Shaping a nanobody against CutA

A tryptophan lies on a strand of the divalent-cation tolerance protein CutA from a Saprospiraceae bacterium, in a site made of strands, loops and helices. The binder is a 115-residue nanobody. All structures here are computer models, and every effect on binding is predicted from them, not measured.

Target sequence: MIESRKILILYCPVPDEEIALQLGSKLVHLRLAACTQYWPVTSQFFWEGQAQKEGEYILWVKTFVELGMRAQNFLTENHPYRTACILTLHASVNEAYYSWMKTELGE

Starting nanobody: QVQLQESGGGLVQPGGSLRLSCAASGSLARYYLLGWYRQPPGKQREWVATILGNGLIFYADSVKGRFAISRDNAKNTVYLQMNDLKPEDTAVYYCNALEQPIRSWGQGTQVTVSS

Backbone model:
């Protein structure tokens, strides 16, 4: 059932690829995430009255709800931004992938 | 935006050492990301090292154990100590500062490792 295969996703912008790589790797090694992924994005915003475009990376963290607070705390404590954004998204995943995640995270 | 000025580059023999400095024009804030990048001849700019305001440090695999990044917040300066230099370390070295999400770059300092 889709409802019985619920996972948590953390979406976390970081300033460059190496930060995404290092934080993502640590989350997996600490067994706080089954898988982490990252990709480049362009952010648009105003800064000091002027429109800006800056490159960033999105760190995407797949985990379970019971690990979410620990994963979020890890990201908050180790994030390079003064004010980090960590979006929490609830999702359902196909059964085979869910079973794999349970195996990797010990449930 | 912070203004950055690199210094300390030069010509050195393989196995030698250099210390690069990057002076910043403004106060460095906690969690301010500072880093070093380099551009080898005919290649794209590549990441070398990063130091965060909370003290976390990251290195590219190619320089681990040979390079050390540090910062002196009182002097608004970041350093790159480069030991056991190799010809492949020849590049223009750039200092980078990030005040989320705006990046500032220095103008670069040349490091040449010649046998």
């Amino acid at each position: 059932m889709i409802e019985s295969r619920k996972i948590l996703i953390l979406y976390c912008p970081v300033p460059d690829e190496e930060i995404a790589l290092q934080l993502g790797s640590k989350l997996v090694h600490l067994r706080l995430a089954a898988c982490t992924q990252y990709w480049p994005v362009t952010s648009q915003f105003f800064w000091e009255g002027q429109a800006q475009k800056e490159g960033e990376y999105i760190l995407w963290v797949k985990t379970f709800v019971e690990l979410g607070m620990r994963a979020q705390n890890f990201l908050t404590e180790n994030h390079p931004y003064r004010t980090a954004c960590i979006l929490t998204l609830h999702a359902s995943v196909n059964e085979a992938y869910y079973s794999w995640m349970k195996t990797e995270l010990g449930e | 935006q912070v203004q950055l000025q690199e210094s300390g580059g030069g010509l050195v023999q393989p196995g030698g050492s250099l210390r690069l400095s990057c002076a910043a024009s403004g106060s460095l804030a906690r969690y301010y990301l500072l880093g070093w990048y380099r551009q080898p001849p005919g290649k794209q700019r590549e990441w070398v090292a990063t130091i965060l305001g909370n003290g976390l440090i990251f290195y590219a695999d190619s320089v681990k154990g040979r390079f050390a990044i540090s910062r002196d917040n009182a002097k608004n300066t970041v350093y790159l100590q480069m030991n056991d230099l190799k010809p492949e370390d020849t590049a223009v070295y750039y200092c980078n500062a990030l005040e989320q999400p705006i990046r500032s770059w220095g103008q670069g300092t040349q490091v040449t490792v010649s046998s």

Numbering runs sequentially along each chain, without an antibody scheme. Each step makes replacements in the working design, the best nanobody so far, and is compared with it.

Q: The binder's Leu33 in CDR1 rests on target Pro15 and Pro80, and its Ile102 in CDR3 on target Trp47 and Gln52. Say whether p.Leu33Ile/p.Ile102Leu raises predicted binding.

A: It doesn't; it lowers it, and no reliable pose emerges. Both replacements only move a branch point, so shape may matter at one or both positions.

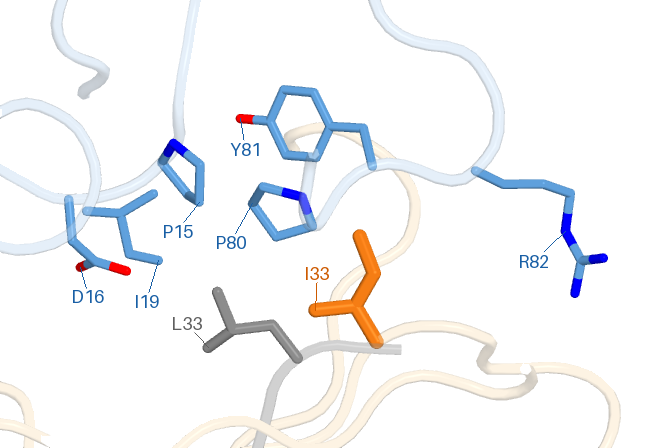
Replacement p.Leu33Ile near target Pro15 and Pro80, with the old side chain gray, the new one orange and target residues blue. Dashes in these pictures mark polar contacts in a single prediction; a bond that most other predictions lack is treated as absent in the text.

Q: The binder's Leu56 in CDR2 touches target Asn78, while Ile102 meets target Trp47 and Gln52. Would p.Leu56His/p.Ile102Tyr be a stronger or a weaker candidate in the model?

A: Weaker, it seems. The complex is too uncertain to show whether either ring fits poorly.

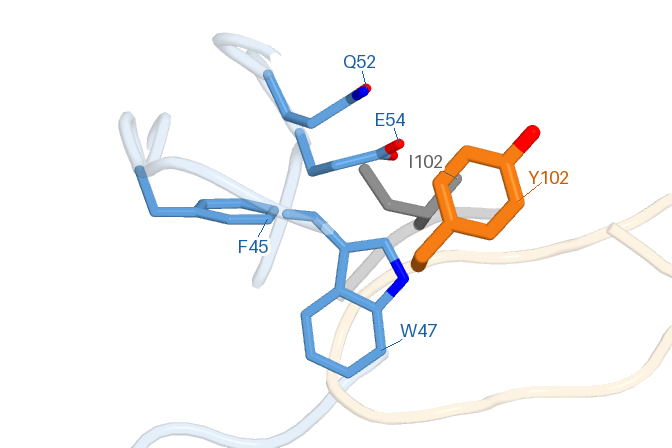
Replacement p.Ile102Tyr near target Phe45, Trp47, Gln52 and Glu54.

Q: The binder's Arg103 in CDR3 forms a salt bridge with target Asp16 and a hydrogen bond to the backbone of target Pro15. Evaluate how p.Arg103Ser affects predicted binding.

A: It probably underperforms the working design, and its placement is unresolved. Serine is short and neutral, so the lost charge pair is a likely cause.

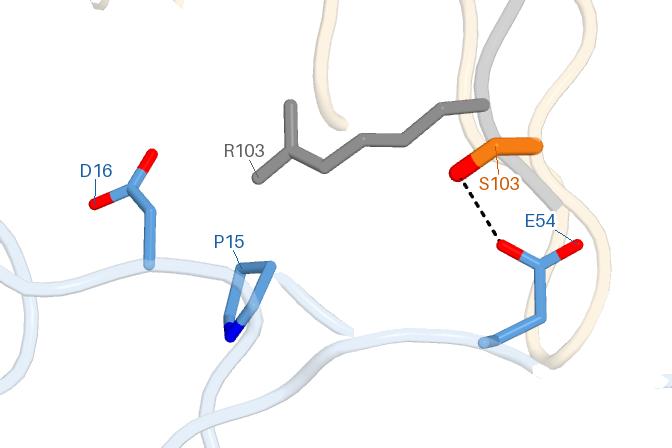
Replacement p.Arg103Ser near target Pro15 and Asp16.

Q: True or false: p.Arg103Ile, replacing that same partner of target Pro15 and Asp16, weakens predicted binding.

A: True, it becomes weaker, again without a dependable pose. Hydrocarbon bulk is apparently no substitute for arginine's charge and hydrogen bonding.

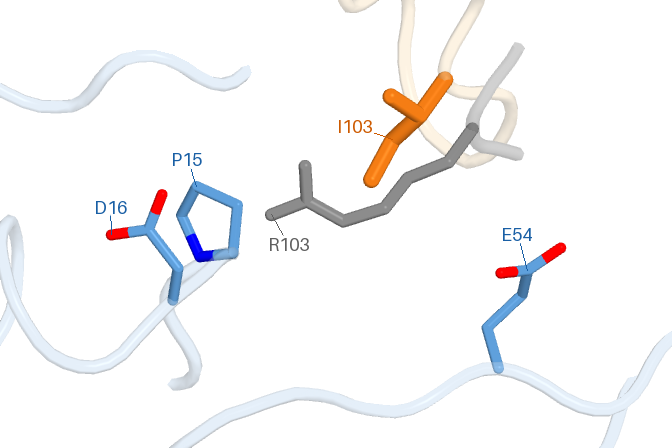
Replacement p.Arg103Ile near target Pro15 and Asp16.

Q: The binder's Asn54 in CDR2 hydrogen-bonds to the backbone of target Glu77. Would dropping p.Asn54Ser from the panel mean missing a better predicted binder?

A: Yes, keep it; it is predicted to bind far better and joins the working design. Ser54 lies against target Asn78 and hydrogen-bonds to it. The binder's Leu52 also reaches Asn78, and its Gln100 gains target Trp47, although Ile102 loses that tryptophan and Arg103 its backbone bond. The smaller polar side chain may let CDR2 settle better against the helix.

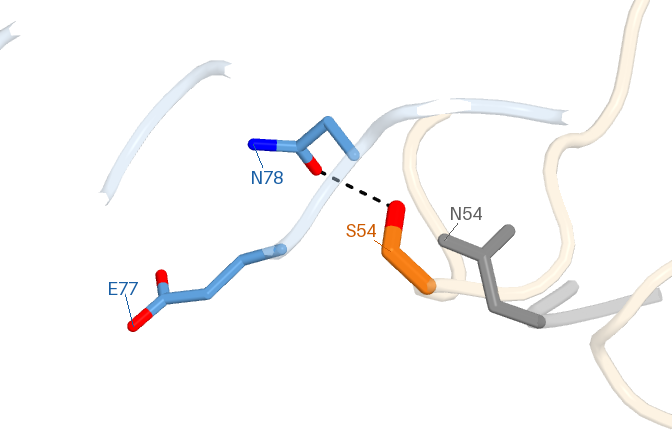
Replacement p.Asn54Ser near target Glu77 and Asn78.

Q: The binder's Tyr31 in CDR1 now has no steady contact, and Leu56 touches target Phe74 and Asn78. Say whether p.Tyr31His/p.Leu56Ile raises predicted binding.

A: It doesn't; it lowers it sharply, leaving no trustworthy pose. Isoleucine's branch near the backbone could disturb the packing, but histidine may contribute too.

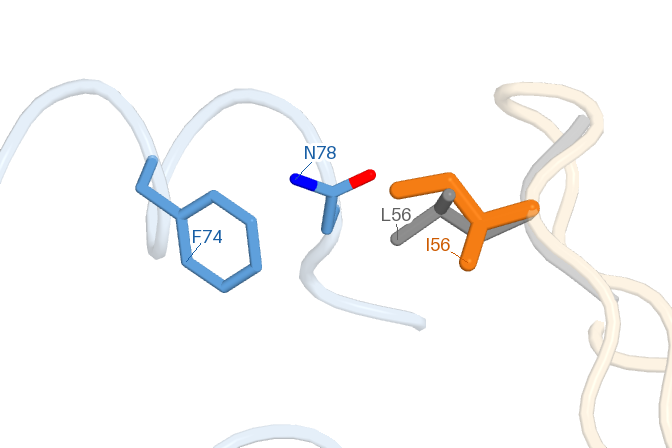
Replacement p.Leu56Ile, laid onto the working design's pose, near target Phe74 and Asn78.

Q: The binder's Ser54 bonds to target Asn78, and its Pro101 in CDR3 nestles against target Phe45, Trp47 and Gln52. Would p.Ser54Gly/p.Pro101Leu be a stronger or a weaker candidate in the model?

A: Much weaker, it seems, and the model cannot place it reliably. Glycine removes a hydroxyl and leucine removes proline's backbone restraint; either loss could be responsible.

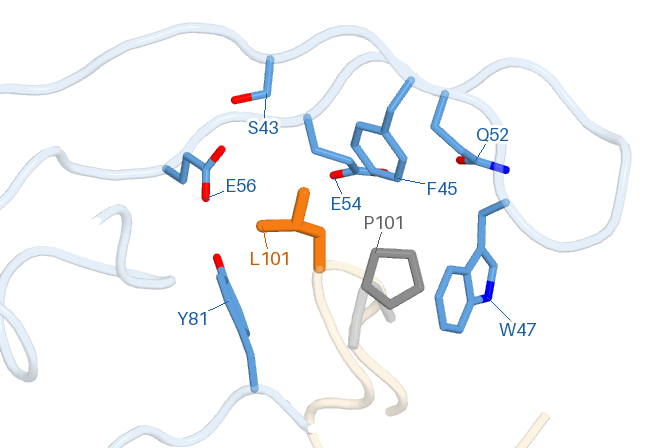
Replacement p.Pro101Leu near target Phe45, Trp47 and Gln52.

Q: The binder's Tyr31 has no lasting partner on the target. Evaluate how p.Tyr31Phe affects predicted binding.

A: It probably matches the working design, which keeps tyrosine. Phe31 finds no steady partner either, so the hydroxyl appears dispensable.

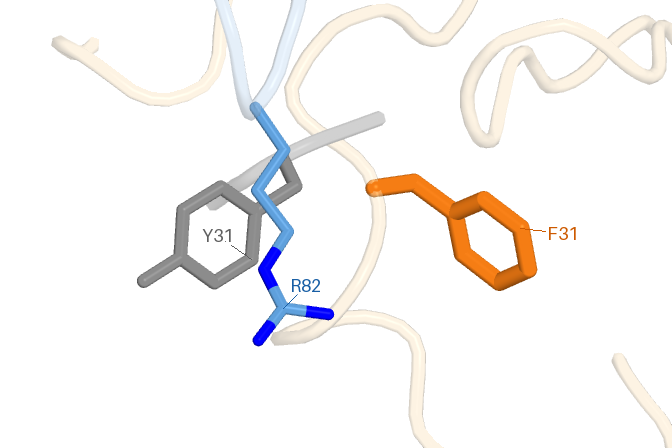
Replacement p.Tyr31Phe near target Arg82.

Q: The binder's Phe58 in CDR2 leans on target Gln22 and Lys26. True or false: p.Phe58Leu weakens predicted binding.

A: True, it becomes far weaker, with no convincing pose. A broad ring probably covers these long helix side chains better than leucine can.

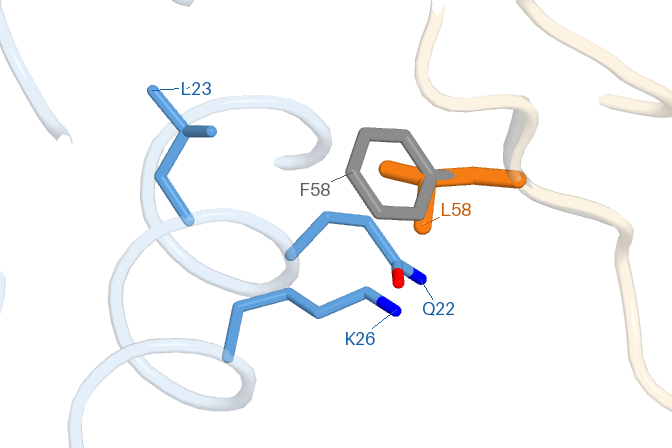
Replacement p.Phe58Leu, laid onto the working design's pose, near target Gln22, Leu23 and Lys26.

Q: The binder's Gln100 in CDR3 touches target Trp47 and Tyr81 and hydrogen-bonds to the backbone of target Arg82 and Thr83. Would dropping p.Gln100Asp mean missing a better predicted binder?

A: No, drop it; predicted binding declines steeply. Asp100 retains only Tyr81. It is probably too short for the other contacts, and its charge may be unwelcome near target Glu54 and Glu56.

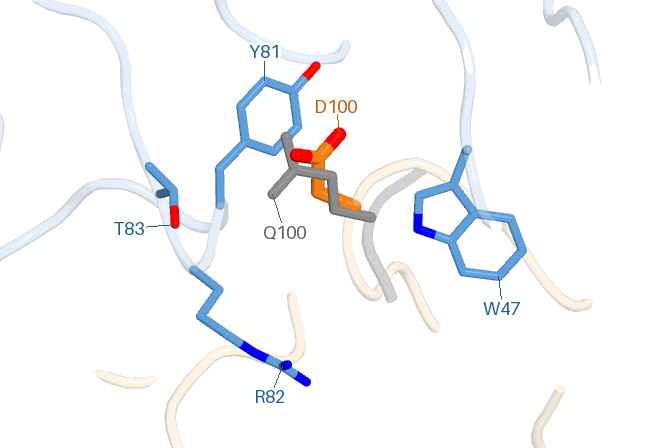
Replacement p.Gln100Asp near target Trp47, Tyr81, Arg82 and Thr83.

Q: With the binder's Gln100 making those same contacts, say whether p.Gln100Phe raises predicted binding.

A: It does, and the working design takes it up. Phe100 gives up the backbone bonds and sits against target Phe45, Glu54, Glu56 and Tyr81. The binder's Pro101 gains target Glu54, and Ile102 regains target Trp47. Filling this partly aromatic patch seems worth more than the lost bonds.

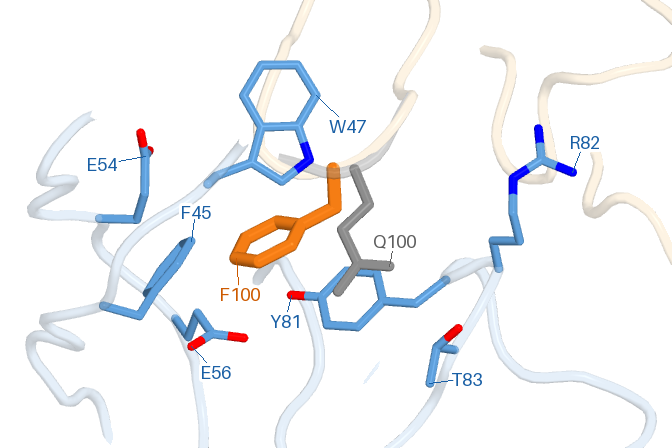
Replacement p.Gln100Phe near target Phe45, Glu54, Glu56 and Tyr81.

Q: The binder's Arg103 still pairs with target Asp16. Would p.Arg103Lys be a stronger or a weaker candidate in the model?

A: Weaker, it seems. Lys103 loses the salt bridge and only grazes target Pro15, while the binder's Pro101 and Ile102 lose target Gln52 and Trp47, respectively. Considered alongside serine and isoleucine, this suggests that arginine's reach and forked tip matter beyond its charge.

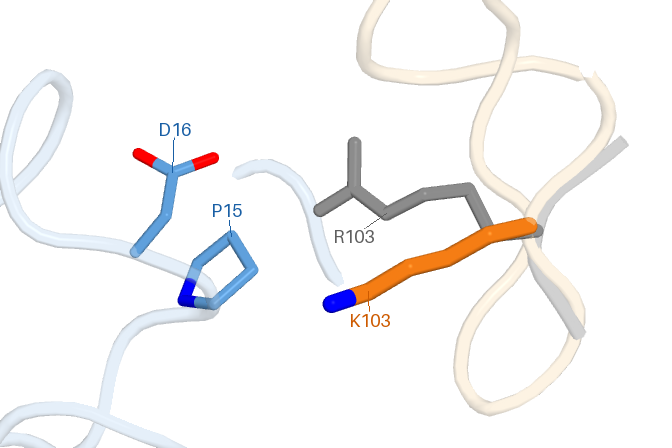
Replacement p.Arg103Lys near target Pro15 and Asp16.

Q: The binder's Leu33 now rests on target Ile19 and Pro80. Evaluate how p.Leu33Trp affects predicted binding.

A: It probably underperforms the working design by a wide margin, and no settled pose appears. Tryptophan may be too large for a spot that leucine fits.

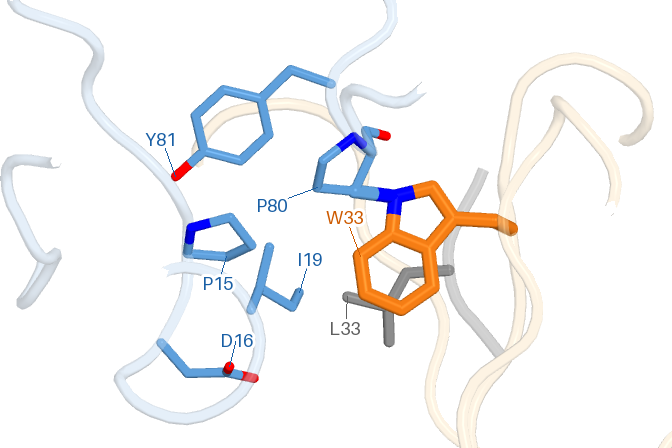
Replacement p.Leu33Trp near target Ile19 and Pro80.

Q: The binder's Phe100 contacts target Phe45, Glu54, Glu56 and Tyr81, and Pro101 contacts target Phe45, Trp47, Gln52 and Glu54. True or false: p.Phe100Gln/p.Pro101Glu weakens predicted binding.

A: True, it becomes far weaker, and the pose is uncertain. Restoring glutamine undoes an earlier gain, and glutamate may add to the cost by loosening the loop and repelling target Glu54.

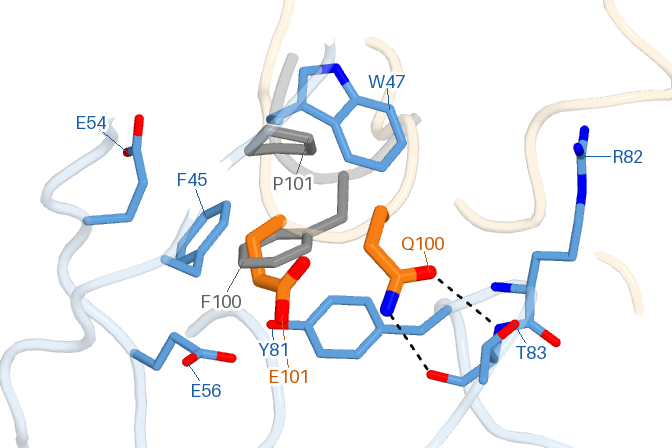
Replacements p.Phe100Gln/p.Pro101Glu near target Phe45, Trp47, Glu54, Glu56 and Tyr81.

Q: The binder's Leu56 now touches target Lys26 and Asn78. Would dropping p.Leu56Tyr mean missing a better predicted binder?

A: No, drop it; predicted binding declines. Tyr56 keeps both partners and adds target Phe74, but the binder's Leu98 loses target Tyr81 and Pro101 loses target Gln52. The larger ring may shift the nanobody at CDR3's expense.

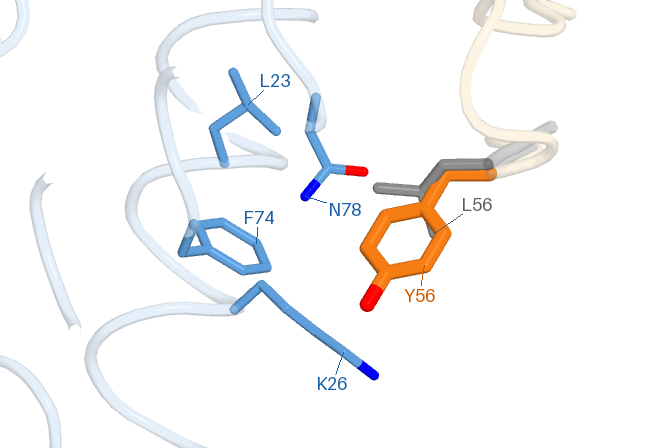
Replacement p.Leu56Tyr near target Lys26, Phe74 and Asn78.

Q: The binder's Arg30 in CDR1 lies close to the like charge of target Arg82, and its Gly53 in CDR2 has no steady contact. Say whether p.Arg30Glu/p.Gly53His raises predicted binding.

A: It does, and both replacements are kept. Glu30 forms a salt bridge and a backbone hydrogen bond with Arg82, while His53 finds no lasting partner. Turning repulsion into attraction is a plausible explanation, though neither replacement is tested alone.

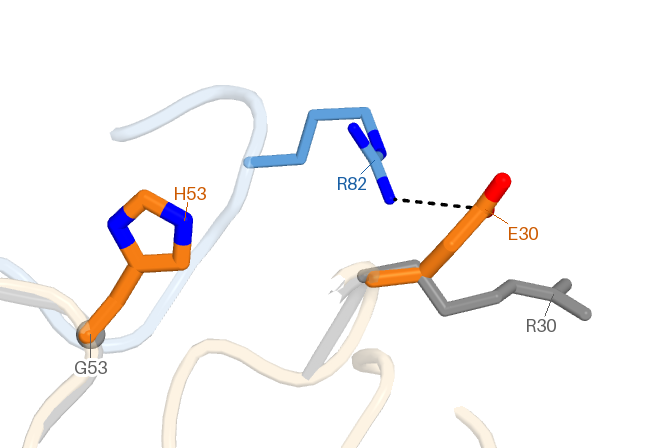
Replacements p.Arg30Glu/p.Gly53His near target Arg82.

The best design overall carries p.Arg30Glu/p.Gly53His/p.Asn54Ser/p.Gln100Phe. It is predicted to bind far better than the start, with a confidently modelled interface.

Final nanobody: QVQLQESGGGLVQPGGSLRLSCAASGSLAEYYLLGWYRQPPGKQREWVATILHSGLIFYADSVKGRFAISRDNAKNTVYLQMNDLKPEDTAVYYCNALEFPIRSWGQGTQVTVSS

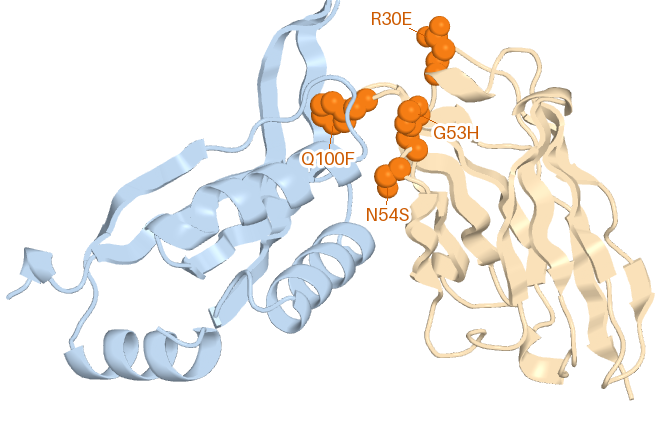
The final complex, with the target pale blue, the binder pale orange and side chains that differ from the start as orange spheres.

What does this target want from a binder? In CDR3, the predictions favor an aromatic ring at 100 against target Phe45 and Tyr81, with proline retained at 101 beside target Trp47 and arginine at 103 for target Asp16. In CDR2, they favor a small hydrogen-bonding serine at 54 and leucine at 56 against target Asn78, and phenylalanine at 58 over target Gln22, Leu23 and Lys26.

In CDR1, they favor leucine at 33 against target Ile19 and Pro80 and, more tentatively, an acid at 30 facing target Arg82. The binder's Glu99 also pairs with Arg82, and its framework Tyr37 and Trp47 meet target Glu18, though these positions are untested.

The predictions argue against bulky rings at binder positions 33 and 56, leucine at 58, aspartate at 100, and giving up arginine at 103, even for lysine.